# A nanobody against the helical face of a Holdemanella DUF6291 protein

The surface covered by this nanobody lay mostly along one helical stretch of a DUF6291 domain-containing protein from Holdemanella, with a neighbouring helix and loops around its edges. It mixed aromatic and aliphatic side chains with acidic and basic ones. All structures and binding effects described here came from computation, and none from experiment.

Target sequence, possibly a single domain of the protein: MVDNSKPKTQKIGMVVYFDWIDTLDSLSDKQSSDLMKHILKYGKSLYEGTEIAPPSDPFVKLAFQTMKGQLDRDYQKWLNKCEQNKRNIMKRYNKDESNFDPLNP

Starting nanobody (VHH): QVQLVESGGGLVQSGDSLRLSCTASGRTYILVLRGWYRQAPGKRRELVADISRDGSPEYADSVKGRFTISRDNTKDTVYLQMNSLKPEDTAVYYCNAWGPVGRKDYWGKGTQVTVSS

Folding the sequences together gives this model.
């Protein structure tokens, strides 16, 4: 198994959803700006493995709840894909080399 | 970041059972696969078993039917139940955790399992 300490799966972007339009339209310009910033920061925090505080504005916090669910689902799908890729790599090494060191392929 | 503490190794006789435990602490939410590797003297470290986040296990052919991996997510703990142990199972068993974020692999210090004939 090739298990390099340097990441190959660094995420630099995220999916945004059309159904956010109605929520953003229902908020003030300030609240919409704060919400979009929070969405990006939260998405980034998932792929970096860090935590961030929830929004302080109650309306932004409430509006974010549905979006959080969508972002969490996308993150879980990404984790599942990474898991499957890792297991596929390990199967190839187990089949091909009896003395293979999984730390230093 | 992430620390793994394993326990449960020891000296047993052929045919005996042992149960290994591995508890993770720290940023455990970045971990995807949990499992065990083993290394016998003069041999390379090999995968014994791993278990996915949803509890789907995979096993090396040499241990299928004898070993069972399971996890308790509320305790961040993974277990390896080793039944019908054979002398060829003698090795240092290393707890492993892997995820795509950060360093990717985390290892315990290892626990000796010795099976006498």
């Amino acid at each position: 198994m090739v298990d390099n300490s340097k990441p190959k799966t660094q995420k630099i972007g995220m999916v945004v959803y059309f159904d956010w339009i109605d929520t953003l339209d229902s908020l003030s310009d300030k609240q919409s700006s704060d919400l979009m910033k929070h969405i990006l920061k939260y998405g980034k925090s998932l792929y970096e493995g860090t935590e961030i505080a929830p929004p302080s504005d109650p309306f932004v916090k409430l509006a974010f709840q549905t979006m959080k669910g969508q972002l969490d689902r996308d993150y879980q799908k990404w984790l599942n894909k990474c898991e499957q890729n890792k297991r596929n790599i390990m199967k190839r090494y187990n089949k091909d080399e009896s003395n293979f060191d999984p730390l230093n392929p | 970041q992430v620390q793994l503490v394993e326990s449960g190794g020891g000296l047993v006789q052929s045919g005996d059972s042992l149960r290994l435990s591995c508890t993770a602490s720290g940023r455990t939410y970045i971990l995807v696969l949990r499992g065990w590797y083993r290394q016998a003297p003069g041999k390379r470290r090999e995968l014994v078993a791993d278990i996915s986040r949803d509890g789907s296990p995979e096993y090396a052919d040499s241990v299928k039917g004898r070993f069972t991996i399971s996890r308790d997510n509320t305790k961040d703990t993974v277990y390896l139940q080793m039944n019908s142990l054979k002398p060829e199972d003698t090795a240092v068993y290393y707890c492993n955790a892997w995820g795509p974020v950060g360093r990717k692999d985390y290892w315990g210090k290892g626990t000796q399992v010795t099976v006498s004939s």

Residues are numbered sequentially along each chain, with no antibody numbering scheme. Every mutation was in the nanobody, and each step was made from and compared with the working design, the best one up to that point.

## The three CDRs along the helix

Step 1 changed CDR3: Pro100 to Leu, Gly102 to Arg, Arg103 to Lys and Asp105 to Pro. Pro100 had rested against target Trp78, Leu79 and Cys82, while the others made little or no contact. The predicted effect was strongly negative, and the set was dropped. No reliable pose emerged. Moving a proline and replacing a glycine may have reshaped the loop, but no single mutation could be blamed.

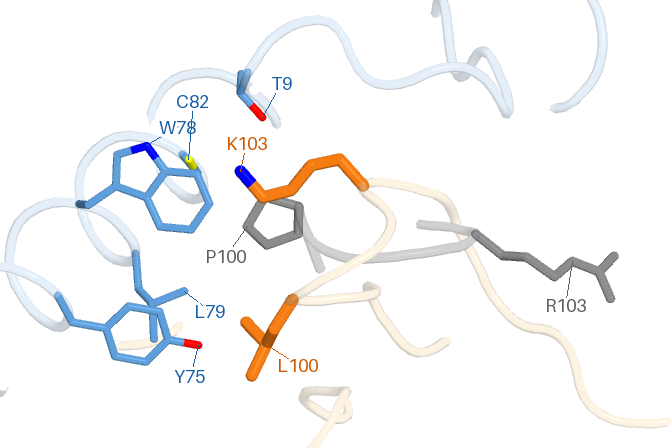
Pro100 to Leu and Arg103 to Lys, laid onto the earlier pose near target Trp78, Leu79 and Cys82, with old side chains gray, new ones orange and target residues blue. In every panel, a dashed line is a polar contact in that particular model; some don't hold up in repeat predictions, and the text doesn't count them.

Step 2 mutated Tyr29 to Ile in CDR1, where the tyrosine had hydrogen-bonded to the backbone of target Gly49. This was predicted to impair binding and was not kept. The variant could not be placed with confidence. Isoleucine has no polar group, so it probably suited this exposed stretch of target backbone poorly.

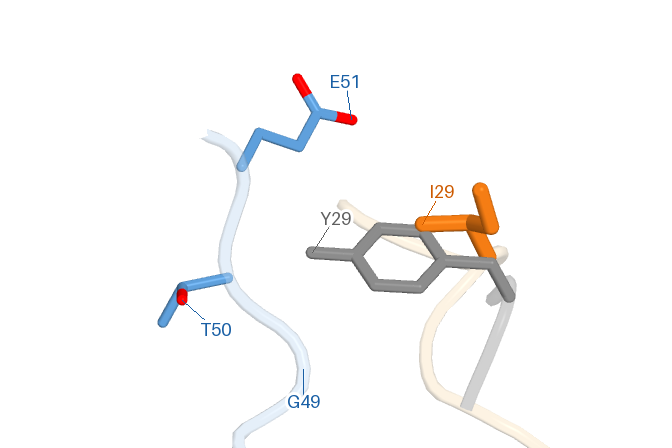
Tyr29 to Ile, laid onto the earlier pose beside target Gly49, Thr50 and Glu51.

Step 3 combined Tyr29 to Ser, Val32 to Ile, Glu58 to Ile and Lys104 to Ile. Tyr29 had bonded to target Gly49, Val32 had packed against target Leu79 and Glu83, and Glu58 had formed salt bridges with target Arg87 and Lys91. Lys104 had no stable partner. Together they were predicted to impair binding severely and were discarded. The pose was uncertain, though losing an acid opposite basic residues was one plausible cost.

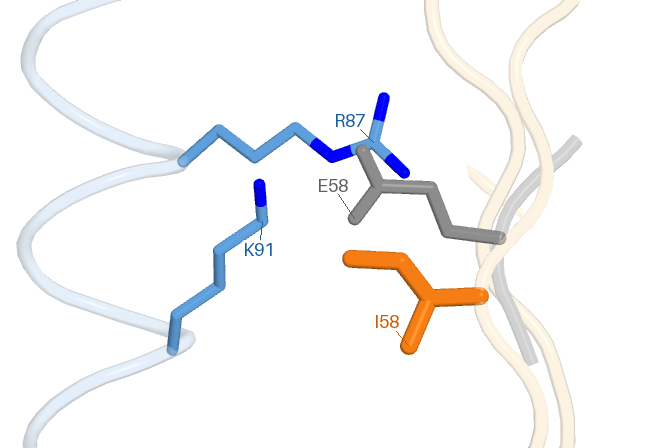
Glu58 to Ile, with target Arg87 and Lys91.

Step 4 paired Arg53 to Thr with Val101 to Asn. Arg53 had hydrogen-bonded to target Gln76 and Asn80 and lain against Leu79, and Val101 had packed against target Tyr47, Glu48 and Trp78. A large negative effect was predicted, so the working design stood. With both sites altered and no trustworthy pose, their contributions could not be separated.

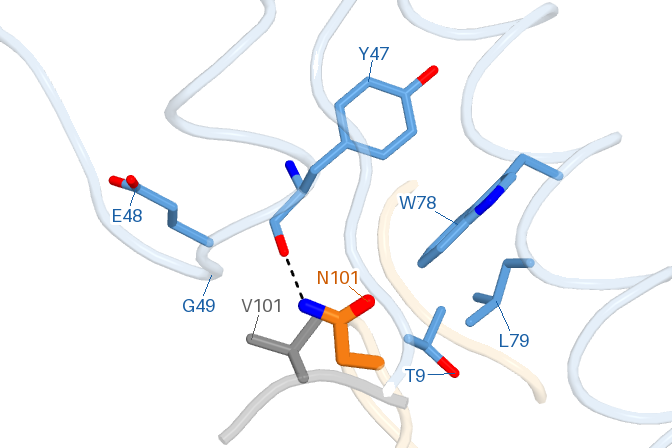
Val101 to Asn, near target Tyr47, Glu48 and Trp78.

Step 5 made Tyr29 to Ser, Ser52 to Asn, Arg53 to Thr and Glu58 to Ile. Besides the Gly49 bond, this involved much of CDR2's hold on the target: Ser52 against Glu83, Arg53 at Gln76 and Asn80, and Glu58 at Arg87 and Lys91. The combination was predicted to impair binding greatly and was set aside. It gave no dependable pose, perhaps because so many polar contacts were disturbed at once.

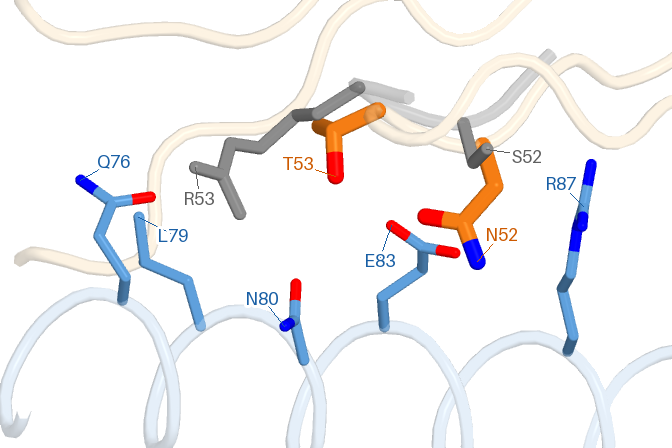
Arg53 to Thr and Ser52 to Asn, laid onto the earlier pose by target Gln76, Asn80, Glu83 and Arg87.

Step 6 tried Val101 to Asn alone, at the contact with target Tyr47, Glu48 and Trp78. Its predicted effect was strongly negative, and valine stayed. No convincing pose was found. In this version of the loop, the amide may have given up nonpolar packing without reaching hydrogen-bond partners.

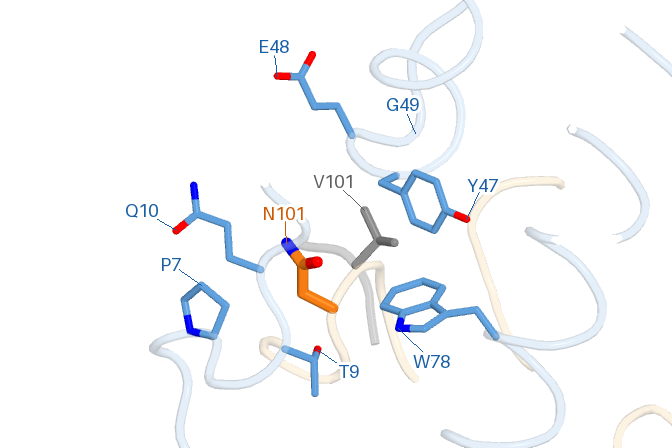
Val101 to Asn, laid onto the earlier pose among target Thr9, Tyr47, Glu48 and Trp78.

Step 7 joined Arg53 to Thr with Glu58 to Val, replacing the partner of target Gln76 and Asn80 and the partner of target Arg87 and Lys91. The pair was predicted to impair binding sharply and was rejected. The placement was unreliable, but neither short branched side chain seemed likely to replace the long charged one it succeeded.

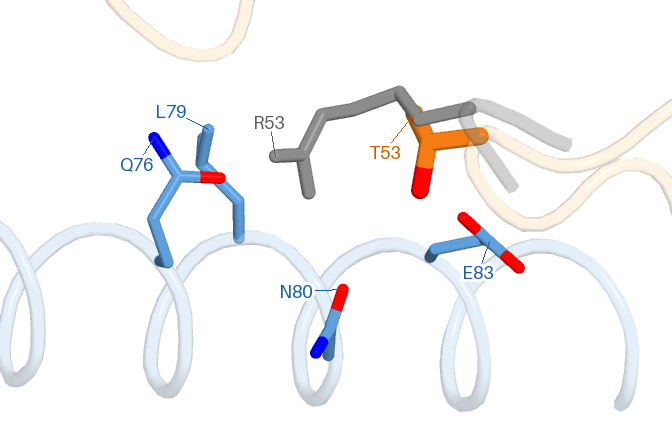
Arg53 to Thr, laid onto the earlier pose facing target Gln76, Leu79 and Asn80.

Step 8 isolated Arg53 to Thr, opposite target Gln76, Leu79 and Asn80. The predicted effect was large and negative, so arginine remained. Again no pose was secure. Threonine was probably too short to lie across the leucine and reach the amides, and this mutation may have been enough to account for steps 4, 5 and 7.

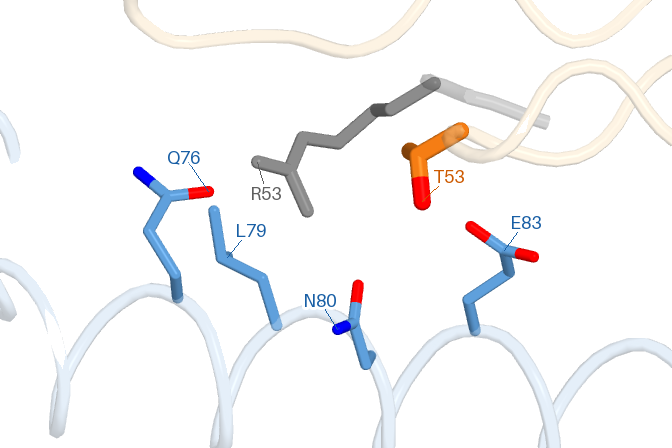
Arg53 to Thr alone, laid onto the earlier pose with target Gln76, Leu79, Asn80 and Glu83.

Step 9 introduced Tyr29 to Ser, Val32 to Ile, Pro57 to Thr and Arg103 to Asn. Tyr29 had bonded to target Gly49 and Val32 had packed against target Leu79 and Glu83. Pro57 and Arg103 had only grazed target Arg87 and Ser5, respectively. The set was predicted to improve binding, and all four mutations entered the working design.

The pose shifted. The backbone of Ser29 now hydrogen-bonded to target Tyr75, Ile32 kept valine's partners, Thr57 had no stable contact and Asn103 brushed target Lys86. Nanobody Arg53 gained packing and a backbone hydrogen bond with target Glu83, while nanobody Leu33 lost target Glu83, Lys86 and Arg87. A smaller residue at 29 may have let the loops settle differently, although no mutation was isolated. Ser29 and Ile32 had also appeared in step 3, which cast suspicion on that step's mutations at 58 and 104.

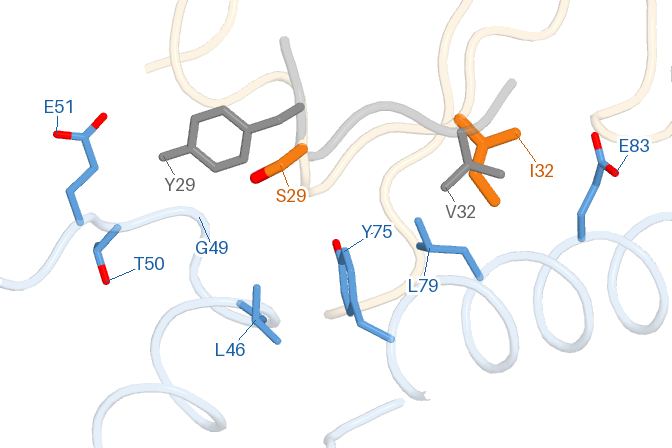
Tyr29 to Ser and Val32 to Ile, with target Gly49, Tyr75, Leu79 and Glu83.

## The helix and its flanking loops

Step 10 made Ile30 to Val, Arg34 to Thr, Arg53 to Lys and Pro100 to Asp. Ile30 had packed against target Glu48, Arg34 had skimmed target Met90, Arg53 had spanned target Gln76, Leu79, Asn80 and Glu83, and Pro100 had sat on target Trp78 and Cys82. Predicted binding was essentially unchanged, and the working design was retained.

In a shifted pose, Lys53 kept target Leu79 and hydrogen-bonded to Tyr75. Asp100 stayed against target Trp78 and bonded to Thr9 and the Gln10 backbone. Val30 and Thr34 contributed little contact, while nanobody Ile32 picked up target Trp78 and Cys82. Gains apparently offset losses, and lysine's length and charge may have let it stand in for arginine.

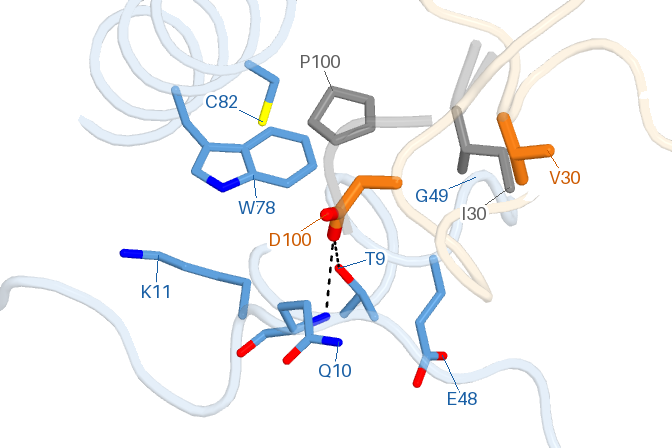
Pro100 to Asp and Ile30 to Val, with target Thr9, Gln10, Glu48 and Trp78.

Step 11 placed aromatics at four sites: Arg27 to Tyr, Ser52 to His, Trp98 to Tyr and Tyr106 to Trp. Arg27 had bonded to the backbone of target Glu48, Ser52 had bonded to target Arg87, and Trp98 had covered target Cys82 and Lys86. Tyr106 had no lasting contact. These were predicted to impair binding heavily and were not adopted. No credible pose resulted. Crowding at 52 and a smaller ring at 98 were possible causes.

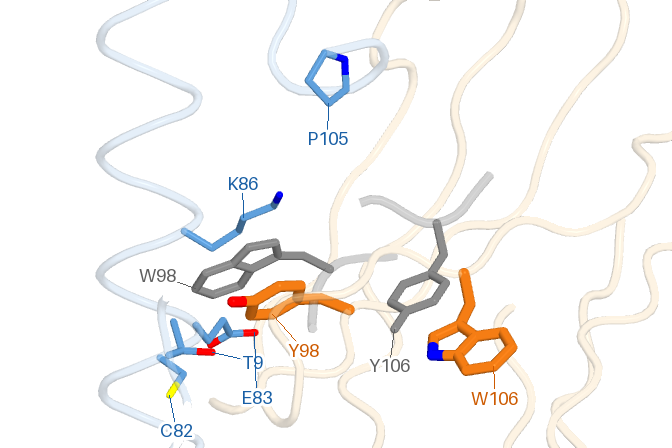
Trp98 to Tyr and Tyr106 to Trp, near target Cys82, Glu83 and Lys86.

Step 12 mutated Arg27 to Lys and Ser29 to Met. Arg27 had bonded to the backbone of target Glu48, and Ser29 through its own backbone to target Tyr75. The predicted effect was negative, and neither was kept. Met29 preserved that bond and added packing against target Leu46 and Tyr75, but Lys27 only grazed target Gly49. The added nonpolar contact may not have repaid the loss of arginine's hydrogen bond.

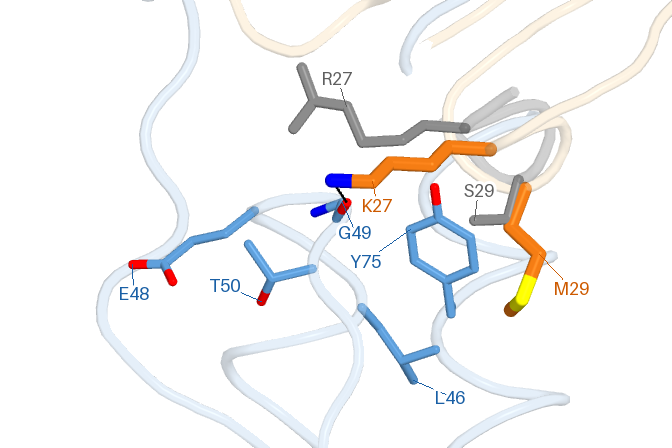
Ser29 to Met and Arg27 to Lys, with target Leu46, Glu48, Gly49 and Tyr75.

Step 13 brought Ser52 to Leu and Arg53 to Ile, where serine had bonded to target Arg87 and arginine to target Gln76, Asn80 and Glu83. A severe negative effect was predicted, and the pair was abandoned. The complex could not be modelled confidently. Hydrocarbon side chains cannot make hydrogen bonds, which likely mattered on this polar part of the helix.

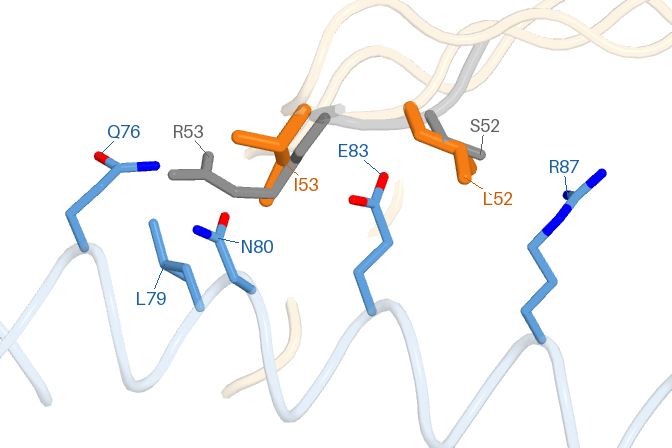
Arg53 to Ile and Ser52 to Leu, opposite target Gln76, Asn80, Glu83 and Arg87.

Step 14 combined Ile30 to Leu with Glu58 to Trp. Ile30 had packed against target Glu48, whereas Glu58 had no steady partner in the working design's pose. This was predicted to impair binding and was not carried forward. The pose moved, Leu30 lay against target Gly49, Trp58 scarcely reached target Pro102, and nanobody Asn103 bonded to target Lys86. These contacts did not clearly explain the decline.

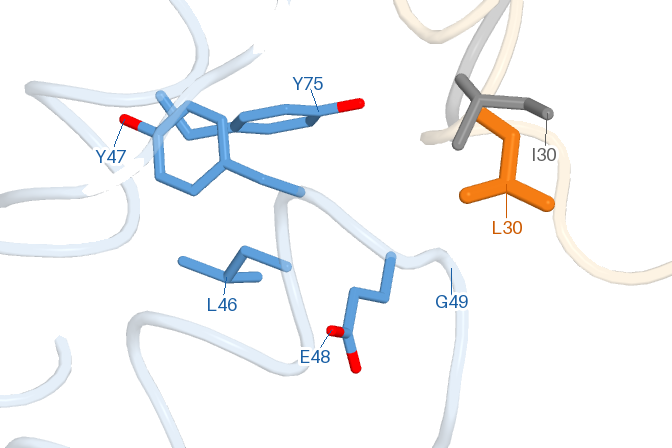
Ile30 to Leu, beside target Tyr47, Glu48 and Gly49.

## CDR3 near Trp78 and the target's N-terminal loop

Step 15 applied Val101 to Asn to the working design from step 9, in which valine packed against target Trp78. The predicted effect was negative, and valine was retained. Asn101 merely brushed target Thr9. As the pose shifted, nanobody Trp98 lost target Cys82 and nanobody Arg34 came close to the like-charged target Arg87, although nanobody Asp105 gained a salt bridge with target Lys86. The amide again seemed to have surrendered packing without finding a partner.

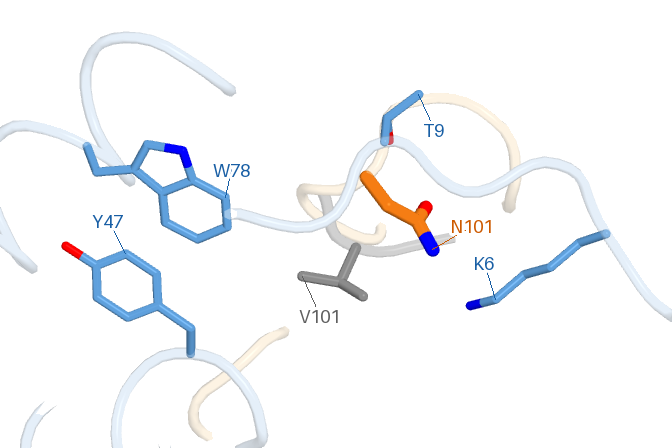
Val101 to Asn, with target Thr9, Tyr47 and Trp78.

Step 16 changed Gly99 to Ala, at a CDR3 position with no stable target contact. The mutation was predicted to improve binding and joined the working design. Alanine made no steady contact either, so the interface offered no direct explanation. Because alanine allows fewer backbone conformations than glycine, it may have steadied the loop between nanobody Trp98 and Pro100.

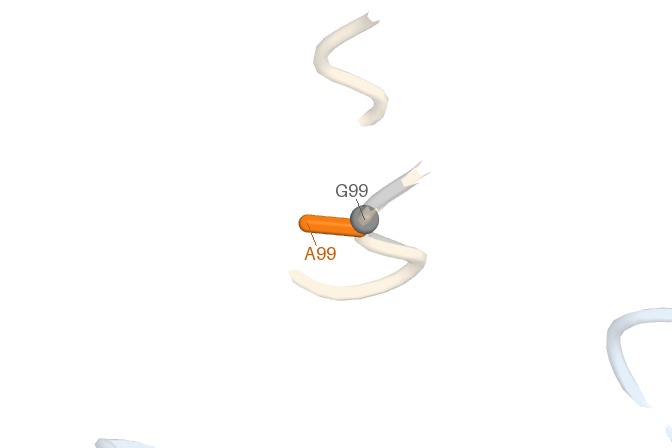
Gly99 to Ala, with no target residue close enough to be drawn.

Step 17 paired Asp54 to Ser with Val101 to Asn. Asp54 had lightly touched target Glu83 and Arg87, and Val101 had packed against target Trp78. The predicted effect was positive, and both were kept.

Asn101 now hydrogen-bonded to the backbones of target Lys11 and Tyr47, while Ser54 had no stable contact. The backbones of nanobody Asn103 and Ser56 gained bonds to target Thr9 and Arg87, respectively. Nanobody Ser52 lost its bond to target Arg87, and Arg53 its packing on target Asn80. Ala99 may have positioned the amide to reach partners it had missed before, or removing an acid near target Glu83 may have helped. The steps did not distinguish these explanations.

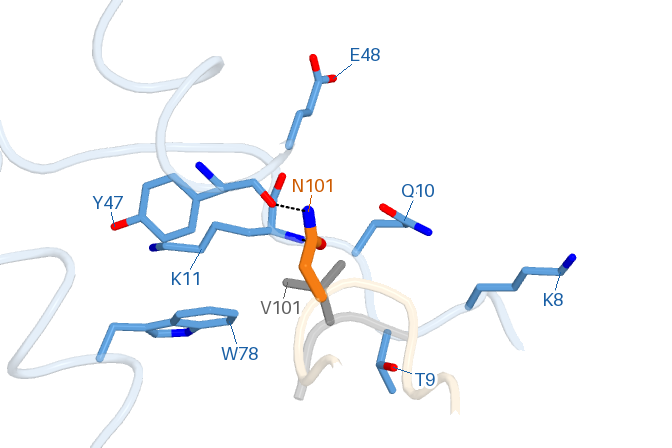
Val101 to Asn, among target Thr9, Lys11, Tyr47 and Trp78.

## What this target wants from a binder

The best design overall came from step 17 and carried Ser29, Ile32, Ser54, Thr57, Ala99, Asn101 and Asn103. It was predicted to bind far better than the starting nanobody, with a confidently modelled interface.

Final sequence: QVQLVESGGGLVQSGDSLRLSCTASGRTSILILRGWYRQAPGKRRELVADISRSGSTEYADSVKGRFTISRDNTKDTVYLQMNSLKPEDTAVYYCNAWAPNGNKDYWGKGTQVTVSS

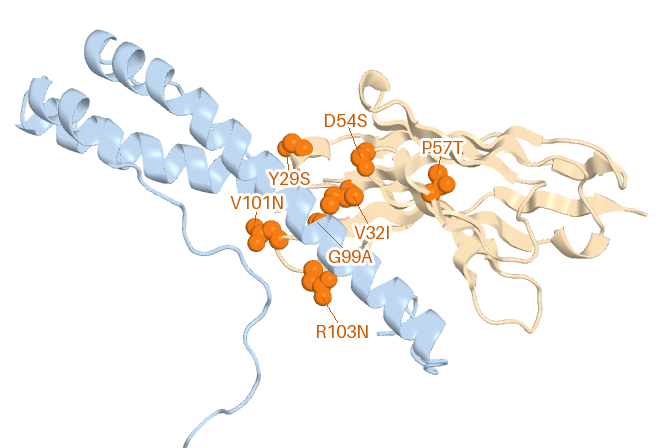
The whole final complex, with the target pale blue, the nanobody pale orange and side chains that differ from the start as orange spheres.

The predictions favored a long, positively charged side chain at nanobody position 53, lying over target Leu79 and reaching polar groups beyond it. Arginine bonded to target Gln76 and Asn80, and lysine was tolerated in one combination. Beside it, the final model covered target Trp78, Leu79 and Cys82 with nonpolar nanobody Ile32, Trp98 and Pro100. Nanobody Asp50 and Glu58 answered the positive charges of target Arg87 and Lys91, and framework Arg44 paired with target Asp101.

At the edges, the predictions favored hydrogen bonds to target backbone, from nanobody Arg27 to Glu48 and from nanobody Asn101 to Lys11 and Tyr47. Asn101 was favorable only alongside Ala99 and Ser54, and valine was preferred otherwise. Ala99 was the only mutation predicted to help on its own, possibly by restraining CDR3.

The predictions argued against threonine at 53 and isoleucine at 29, where the polar tyrosine and serine served in the working designs. Less certainly, since these came only in combinations, they disfavored isoleucine at 53, larger residues at 52, hydrophobic residues at 58 and replacing Arg27.